Student: The target is a putative two-component response regulator from Caldilinea.

Its sequence is: MASPNKTVLILDADEATRDLYRRGLGQSFTVMTAATEQDAWRIIESAPIDGLVLEPESLEDEAWGFIVRLRALERYRNLPIILCSTLDARRRGAELGATAYLIKPVTPEMLNRTLHNALQAGASLTER

The starting minibinder is: SSLRDDFIDVATKQGHEVAKRIARDPSPADRRPAAHVKRVYAELFPTDAEREAQIRRFVRFIRRLYGDEGAELFERFARALLDAIRAE

Folding the sequences together gives this model.
């Protein structure tokens, strides 16, 4: 009867941010968190995810490469990716193929709403 | 601690990081804060007195770390945010 919650991975180096979003999104999503790219891959290899929330600064110069490698997997070619950053780099986010770009501070409510929209839009494959 | 208090702490740390970035690498976009940032800041500090106090606290912090030039750049960003909130 009940559908399982979608699984979202939060990749952010800041523990307080990961805890905030885990608690704020947990009633709507199954939330996994990672502080590093290595931890993110370990999680992805253990179970599929339905969406990614990424702070690009947490991966420094490697954020683009991480996204490219993730999307090279057939399962994740169209994975919704939401970038959350203190930097207004929406143009670069679009070039990286991000589904949405949010400028911090981002409330758990705002992130929850953005994830719902992105997961619906990703299922339809109608945005451009 | 409550979700609201934890968000306030996270948002304060994020404001600190923005101030550091503005002090090092300012941008013309810094003068036009995003709409949701205005809304969040207005919710966190519901009075002008609280908003002014936070601006002065961040400016003092930035001045201590990055000097007068960094503090002036951050203050221009913070004043644009406050002016936009007041225009509501």
């Amino acid at each position: 009867m009940a559908s399982p919650n979608k699984t979202v991975l939060i990749l952010d180096a800041d523990e307080a941010t990961r805890d905030l979003y885990r608690r704020g999104l947990g009633q709507s999503f199954t939330v996994m968190t990672a502080a590093t790219e290595q931890d993110a891959w370990r999680i992805i290899e253990s179970a599929p995810i339905d969406g990614l929330v990424l702070e690009p600064e947490s991966l420094e110069d490697e954020a683009w490469g991480f996204i490219v490698r993730l999307r090279a997997l057939e399962r994740y070619r169209n994975l919704p990716i939401i970038l959350c950053s203190t930097l207004d780099a929406r143009r670069r986010g679009a070039e990286l193929g991000a589904t949405a770009y949010l400028i911090k501070p981002v409330t758990p409510e705002m992130l929850n709403r953005t994830l719902h929209n992105a997961l619906q839009a990703g299922a339809s494959l109608t945005e451009r | 601690s409550s979700l609201r208090d934890d968000f306030i702490d996270v948002a304060t740390k994020q404001g600190h990081e923005v101030a550091k970035r503005i002090a090092r690498d300012p941008s013309p976009a810094d003068r036009r804060p995003a709409a949701h940032v205005k809304r969040v800041y207005a919710e966190l500090f519901p009075t002008d007195a609280e908003r002014e106090a936070q601006i002065r606290r961040f400016v003092r912090f930035i001045r201590r770390l990055y000097g007068d030039e960094g503090a002036e750049l951050f203050e221009r960003f913070a004043r644009a945010l406050l002016d936009a909130i007041r225009a509501e």

Tutor: The structures and effects on binding are computed rather than measured, and may be mistaken.

Student: What does changing the binder's arginine 21 to phenylalanine do?

Tutor: It gives a much poorer predicted binder. Arg21, in the first helix, rests against the target's Leu87, and the mutant has no reliable docking arrangement. A rigid ring may be a bad substitute for a flexible, polar side chain here.

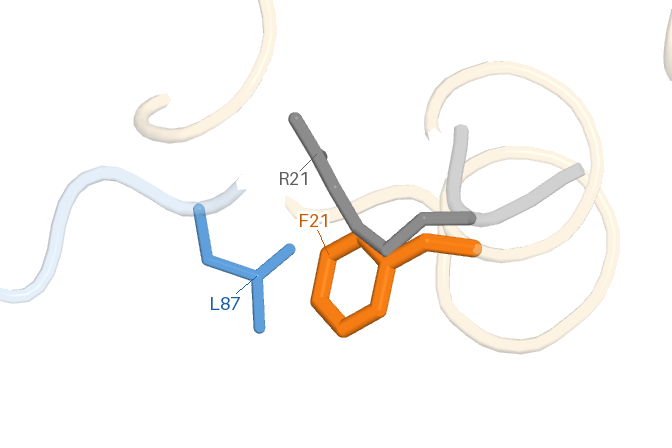
Arginine 21 to phenylalanine near Leu87, with the old side chain gray, the new one orange and target residues blue. Each close-up shows one of several predicted models, with close polar atoms joined by dashes; the text counts only contacts that most of the models share.

Student: What about glutamine 14 to asparagine, with arginine 79 to tryptophan?

Tutor: This is a better predicted binder and becomes the reference. The shorter Asn14 keeps the target's Thr86 and Lys104 and adds Pro105, while the binder's Glu17 now meets Thr86. Position 79, in the fourth helix, has no lasting target contact either way. This mutant cannot tell us which edit helps.

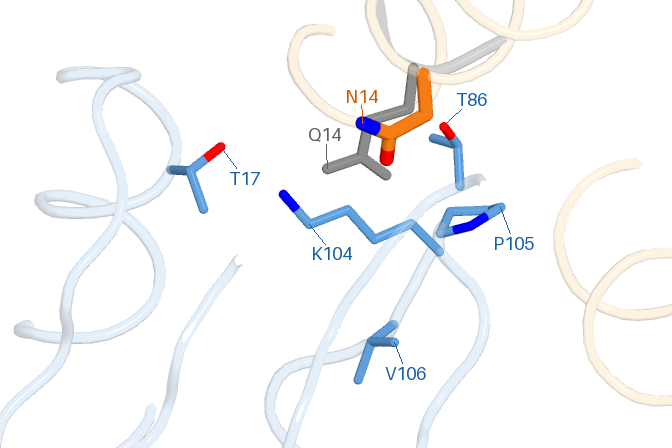
Glutamine 14 to asparagine, with the target's Thr86, Lys104 and Pro105.

Student: And tyrosine 41 to asparagine?

Tutor: The predicted binder is poorer. Tyr41, in the second helix, lies against the target's Pro105, but Asn41 does not. The binder shifts, its His36 leaving the target's Met110 and its Val37 leaving Pro105. Perhaps a small polar group cannot support this helix as a ring does.

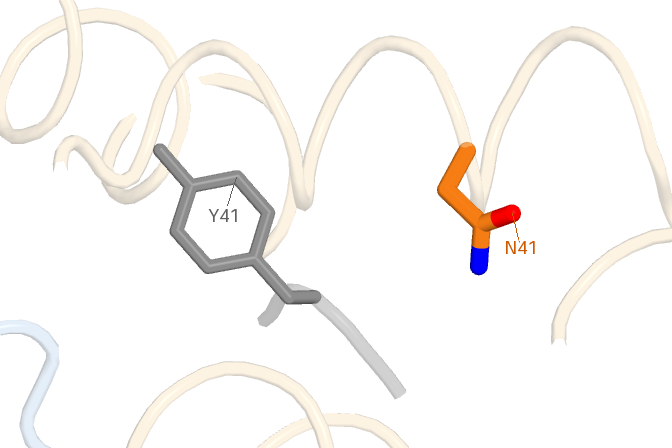
Tyrosine 41 to asparagine, with the old binder laid onto the new pose.

Student: Suppose we change asparagine 14 to histidine and valine 18 to histidine.

Tutor: That makes a far poorer predicted binder, with no dependable pose. In the reference both residues touch the target's Thr86, and Asn14 also reaches Lys104 and Pro105. The rings may crowd this patch, though either edit could be responsible.

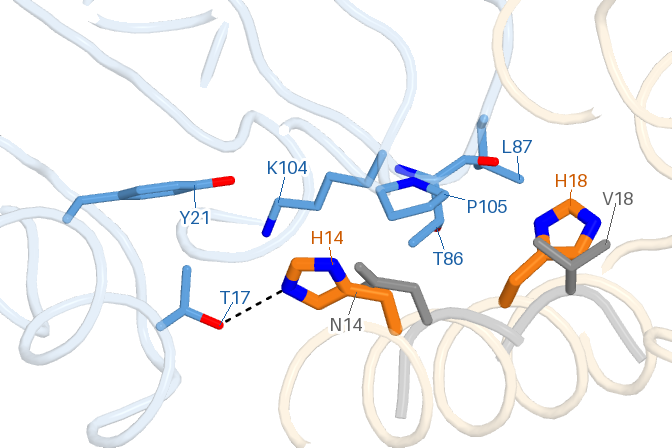
Asparagine 14 to histidine and valine 18 to histidine, near the target's Thr86, Lys104 and Pro105.

Student: How does lysine 13 to glutamate fare?

Tutor: It is a much poorer predicted binder, and its placement becomes uncertain. Lys13 forms a salt bridge with the target's Asp14. Reversing the charge probably turns that attraction into repulsion.

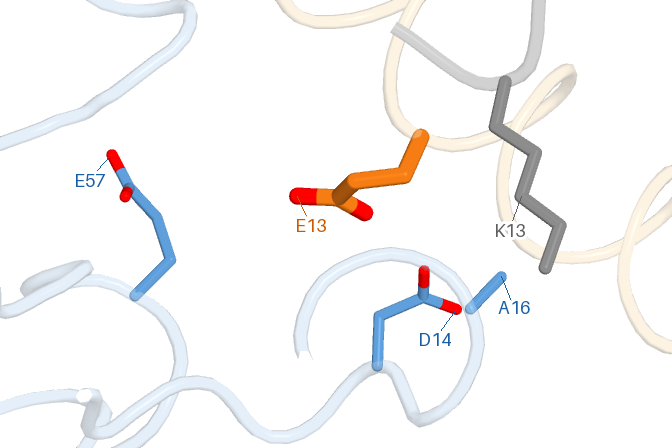
Lysine 13 to glutamate, laid onto the earlier pose, near the target's Asp14, Ala16 and Glu57.

Student: What happens with tyrosine 41 to phenylalanine?

Tutor: We get a far better predicted binder, and a new reference. Like asparagine, phenylalanine loses steady contact with the target's Pro105, so that contact cannot explain the difference between them. A ring without the hydroxyl may pack better within the binder itself.

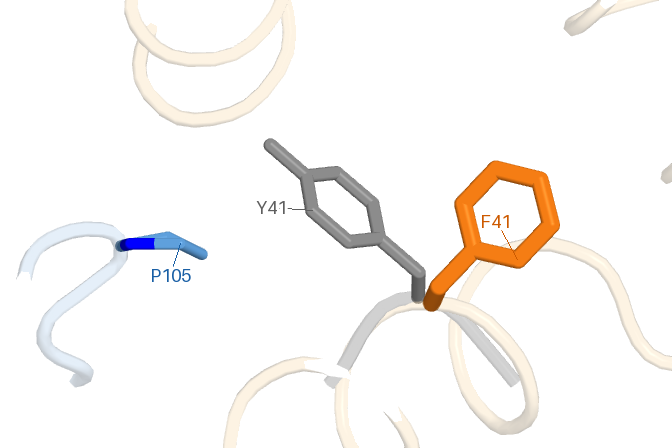
Tyrosine 41 to phenylalanine, with the target's Pro105.

Student: And isoleucine 22 to valine?

Tutor: A poorer predicted binder results, even though the binder's Ser1 gains a backbone hydrogen bond with the target's Arg23 and Asn14 settles against Pro105. Neither residue at position 22 holds a target contact, so the cost may lie in the first helix's internal packing.

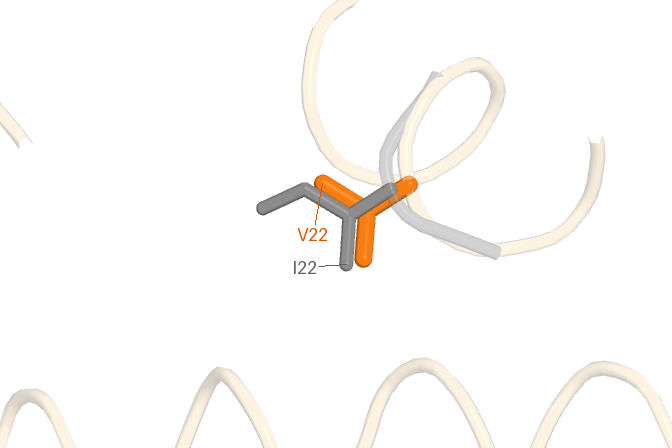
Isoleucine 22 to valine, with no target residue close enough to draw.

Student: What about glutamate 17 to proline?

Tutor: The mutant is a far poorer predicted binder and finds no convincing pose. Glu17 only grazes the target's Thr86, so losing that touch seems a minor matter. More likely proline, which lacks a backbone amide hydrogen, disrupts the first helix.

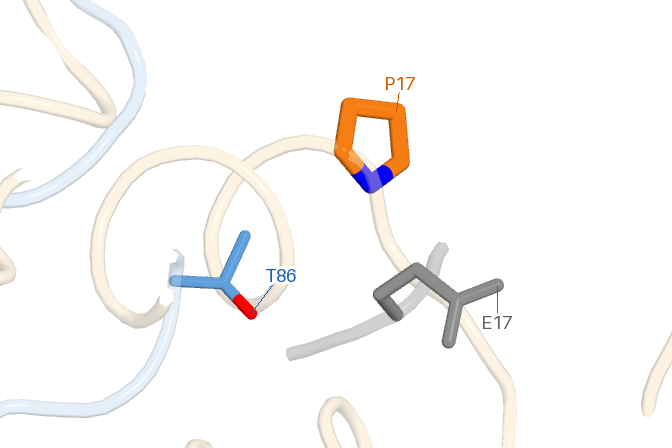
Glutamate 17 to proline, laid onto the earlier pose, near the target's Thr86.

Student: Take phenylalanine 7 to tyrosine together with lysine 13 to alanine.

Tutor: Together they give a poorer predicted binder. Tyr7 keeps the target's Leu20, Pro105 and Thr107 but loses Val106, and Ala13 cannot bridge to Asp14. The binder's His36 and Val37 also let go of Met110 and Pro105, respectively. A hydroxyl in a greasy patch and a missing charge are both plausible costs.

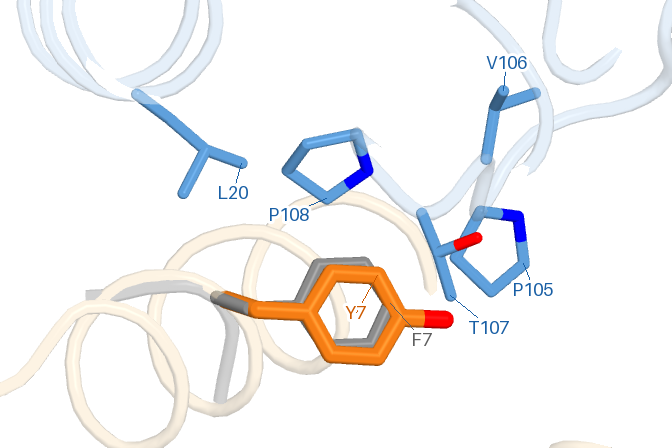
Phenylalanine 7 to tyrosine, with the target's Leu20, Pro105, Val106 and Thr107.

Student: What if we revert asparagine 14 to glutamine?

Tutor: Predicted binding is about the same, and the reference stays. Both amides sit against the target's Thr86 and Lys104. This hints that the earlier paired gain owes something to Trp79, although the binder has since acquired Phe41.

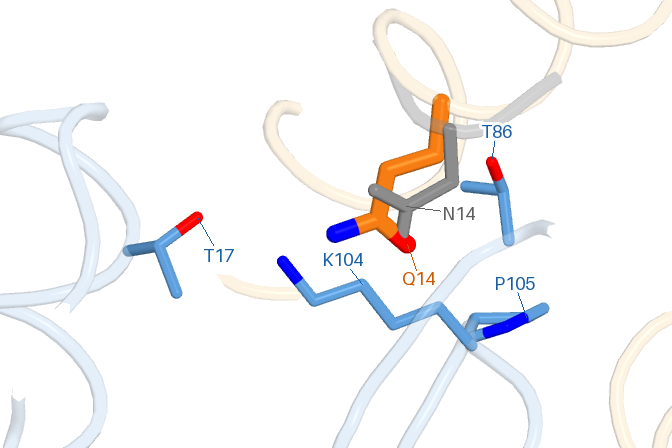
Asparagine 14 to glutamine, with the target's Thr86, Lys104 and Pro105.

Student: And histidine 36 to proline?

Tutor: That is a much poorer predicted binder. His36 hydrogen-bonds to the backbone of the target's Ile103, in a strand, and nestles against Ile103 and Met110. Proline keeps none of this and may distort the second helix. The pose moves, and the binder's Val37 comes off Pro105.

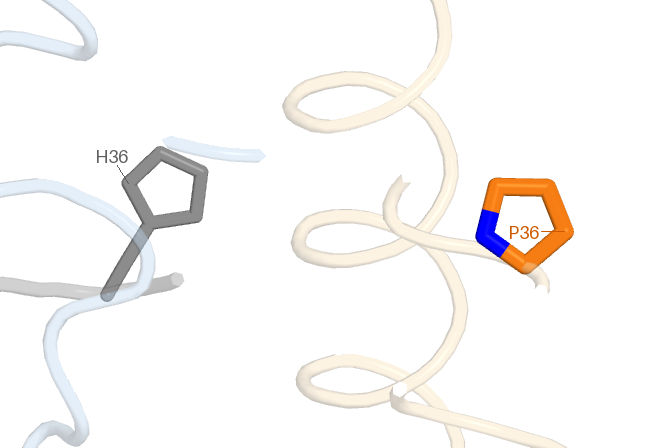
Histidine 36 to proline, with the old binder laid onto the new pose.

Student: How about leucine 3 to valine?

Tutor: It is neither a better nor a poorer predicted binder, so we keep the reference. Leu3 covers the target's Leu20, Arg23 and Gly24, whereas valine just brushes Leu20 and Arg23. The binder's Asp6 also ends up clear of the like-charged target Asp19, which might offset the lost packing.

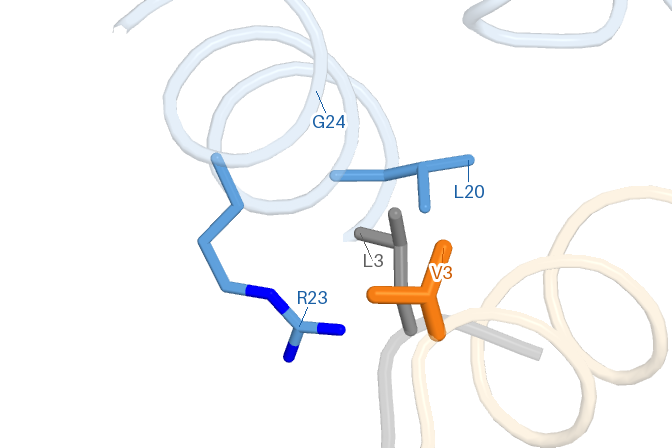
Leucine 3 to valine, with the target's Leu20, Arg23 and Gly24.

Student: What does valine 10 to leucine do?

Tutor: It yields a poorer predicted binder. Val10 fits against the target's helical Ala16 and Leu20. Leucine trades Ala16 for Thr17, and the binder's Arg21 loses a hydrogen bond to Thr86. The extra bulk may nudge the first helix out of place.

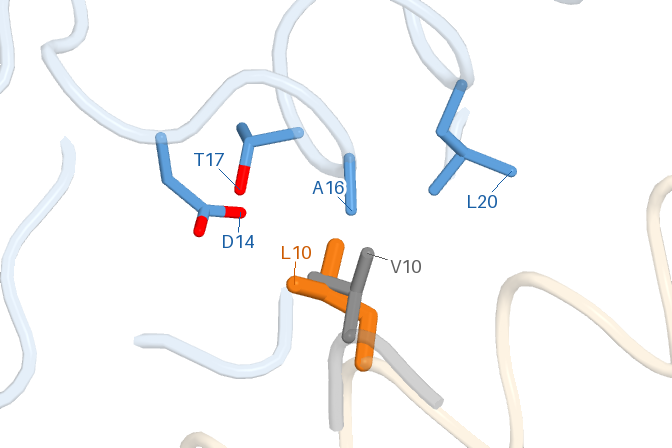
Valine 10 to leucine, with the target's Ala16, Thr17 and Leu20.

Student: And valine 10 to leucine combined with arginine 57 to phenylalanine?

Tutor: Now the predicted binder is far poorer. Leu10 again meets the target's Thr17 and Leu20, while position 57, in the third helix, has no stable target contact before or after. Since leucine alone costs less, Phe57 seems to add harm, for reasons the contacts don't reveal.

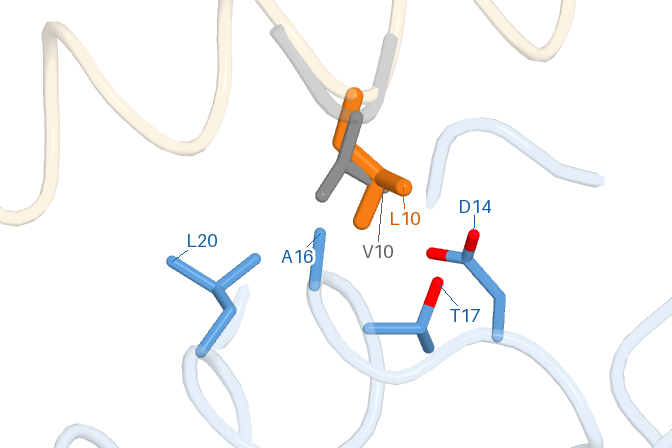
Valine 10 to leucine in the paired mutant, with the target's Ala16, Thr17 and Leu20.

Student: What about valine 10 to tyrosine, with alanine 29 to arginine?

Tutor: This is a poorer predicted binder. Tyr10 leaves the target's Ala16, spreads over Thr17, Leu20, Lys104 and Pro105, and hydrogen-bonds to Tyr21 and the Val106 backbone. Arg29 forms a salt bridge with the target's Asp88 but approaches the positive Arg90 and Arg91. The binder's Phe7 swaps Val106 for Pro108, and Asn14 gains a hydrogen bond to the Lys104 backbone, but Asn14 and Arg21 both lose contacts with Thr86. Crowding or repulsion could outweigh the new bonds.

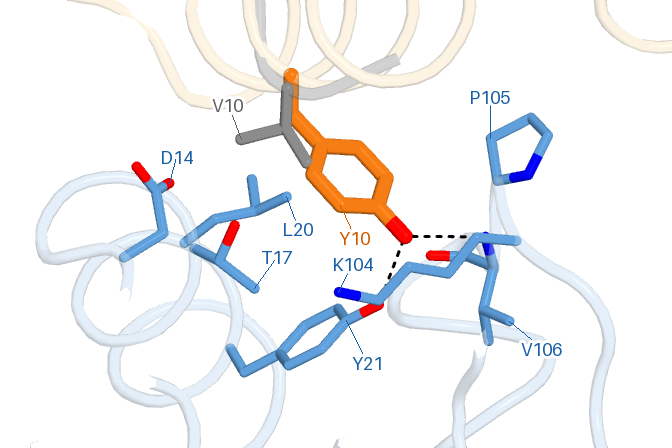
Valine 10 to tyrosine, with the target's Thr17, Leu20, Tyr21, Pro105 and Val106.

Student: And histidine 16 to tyrosine?

Tutor: It makes a much better predicted binder, which becomes the reference. Neither side chain stays in touch with the target. Elsewhere, the binder's Asn14 gains Pro105 and its Arg32 lies against Arg90 despite their like charges, while His36 loses Met110 and Val37 loses Pro105. These mixed changes don't explain the gain, though tyrosine might steady the binder's fold.

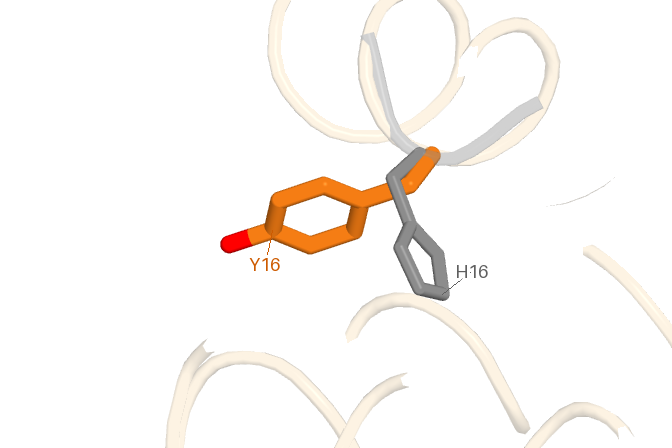
Histidine 16 to tyrosine, with no target residue close enough to draw.

Student: Suppose we change aspartate 6 to tryptophan and lysine 13 to histidine.

Tutor: The pair gives a far poorer predicted binder, without a trustworthy pose. Asp6 normally pairs with the target's Arg23, and Lys13 with Asp14. Losing these salt bridges may be the cause, as may tryptophan's bulk, but the edits cannot be separated.

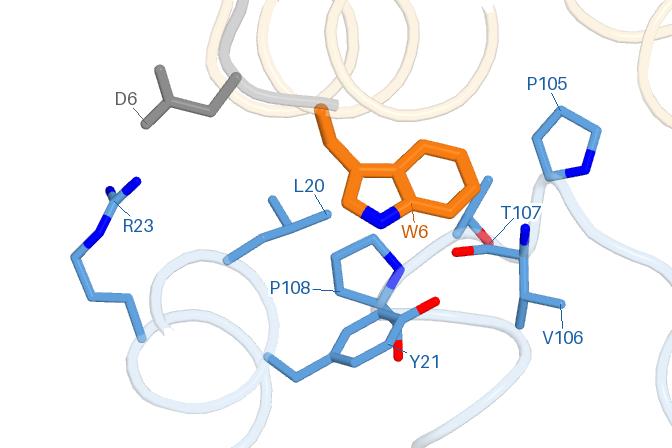
Aspartate 6 to tryptophan, laid onto the earlier pose, near the target's Leu20, Arg23 and Pro105.

Student: What about aspartate 6 to glutamate?

Tutor: Predicted binding hardly changes, so the reference stands. Glu6 preserves the salt bridge to the target's Arg23, leans on that side chain and avoids the negative Asp19. The charge appears to matter more than the length.

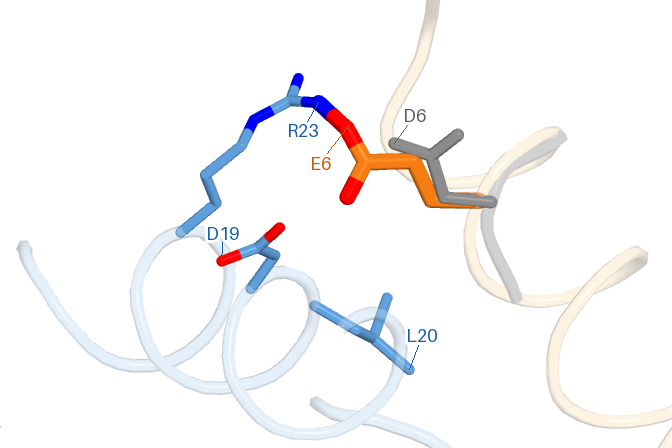
Aspartate 6 to glutamate, with the target's Asp19, Leu20 and Arg23.

Student: And arginine 21 to methionine?

Tutor: That is a far poorer predicted binder. Methionine touches the target's Thr86 and Leu87 but lacks arginine's hydrogen bonds to Thr86 and its backbone. The binder's Arg32 also leaves Arg90, and Pro33 leaves Asp88. Taken with phenylalanine, this suggests that nonpolar packing is not enough here.

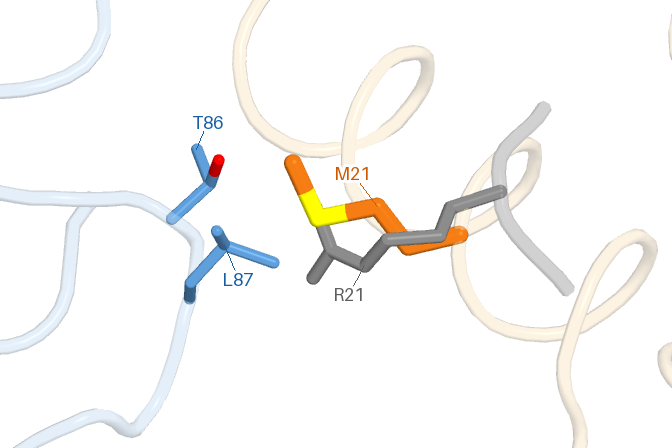
Arginine 21 to methionine, with the target's Thr86 and Leu87.

Student: Which design comes out best overall?

Tutor: The one carrying glutamine 14 to asparagine, histidine 16 to tyrosine, tyrosine 41 to phenylalanine and arginine 79 to tryptophan. It is a far better predicted binder than the start, with a confidently modelled interface.

Its sequence is: SSLRDDFIDVATKNGYEVAKRIARDPSPADRRPAAHVKRVFAELFPTDAEREAQIRRFVRFIRRLYGDEGAELFERFAWALLDAIRAE

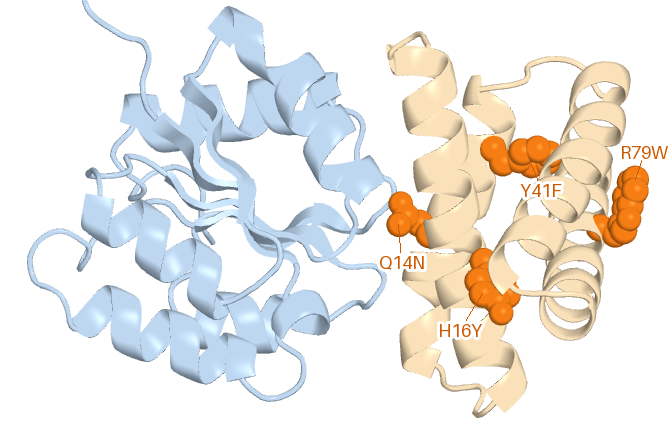
The final complex, with the target pale blue, the binder pale orange and the side chains that differ from the start as orange spheres.

Student: So what does this target want from a binder?

Tutor: The predictions favor a nonpolar center, with the binder's Phe7 and a compact Val10 on the target's Leu20, and Phe7, Ala11 and Val40 around its Pro105. Beside that, they favor an acid at binder position 6 for the target's Arg23 and a positive Lys13 for its Asp14. The target's Thr86 loop suits an amide at position 14, Val18 and a hydrogen-bonding Arg21, while His36 grips the backbone at the target's Ile103. Position 3 accepts leucine or valine.

Away from direct contact, they favor Phe41, Tyr16, Ile22 and probably Arg57, so the binder's own structure seems to matter too. They argue against prolines at helical positions 17 and 36, extra bulk at 10, a negative charge at 13, paired histidines at 14 and 18, and nonpolar replacements for Arg21.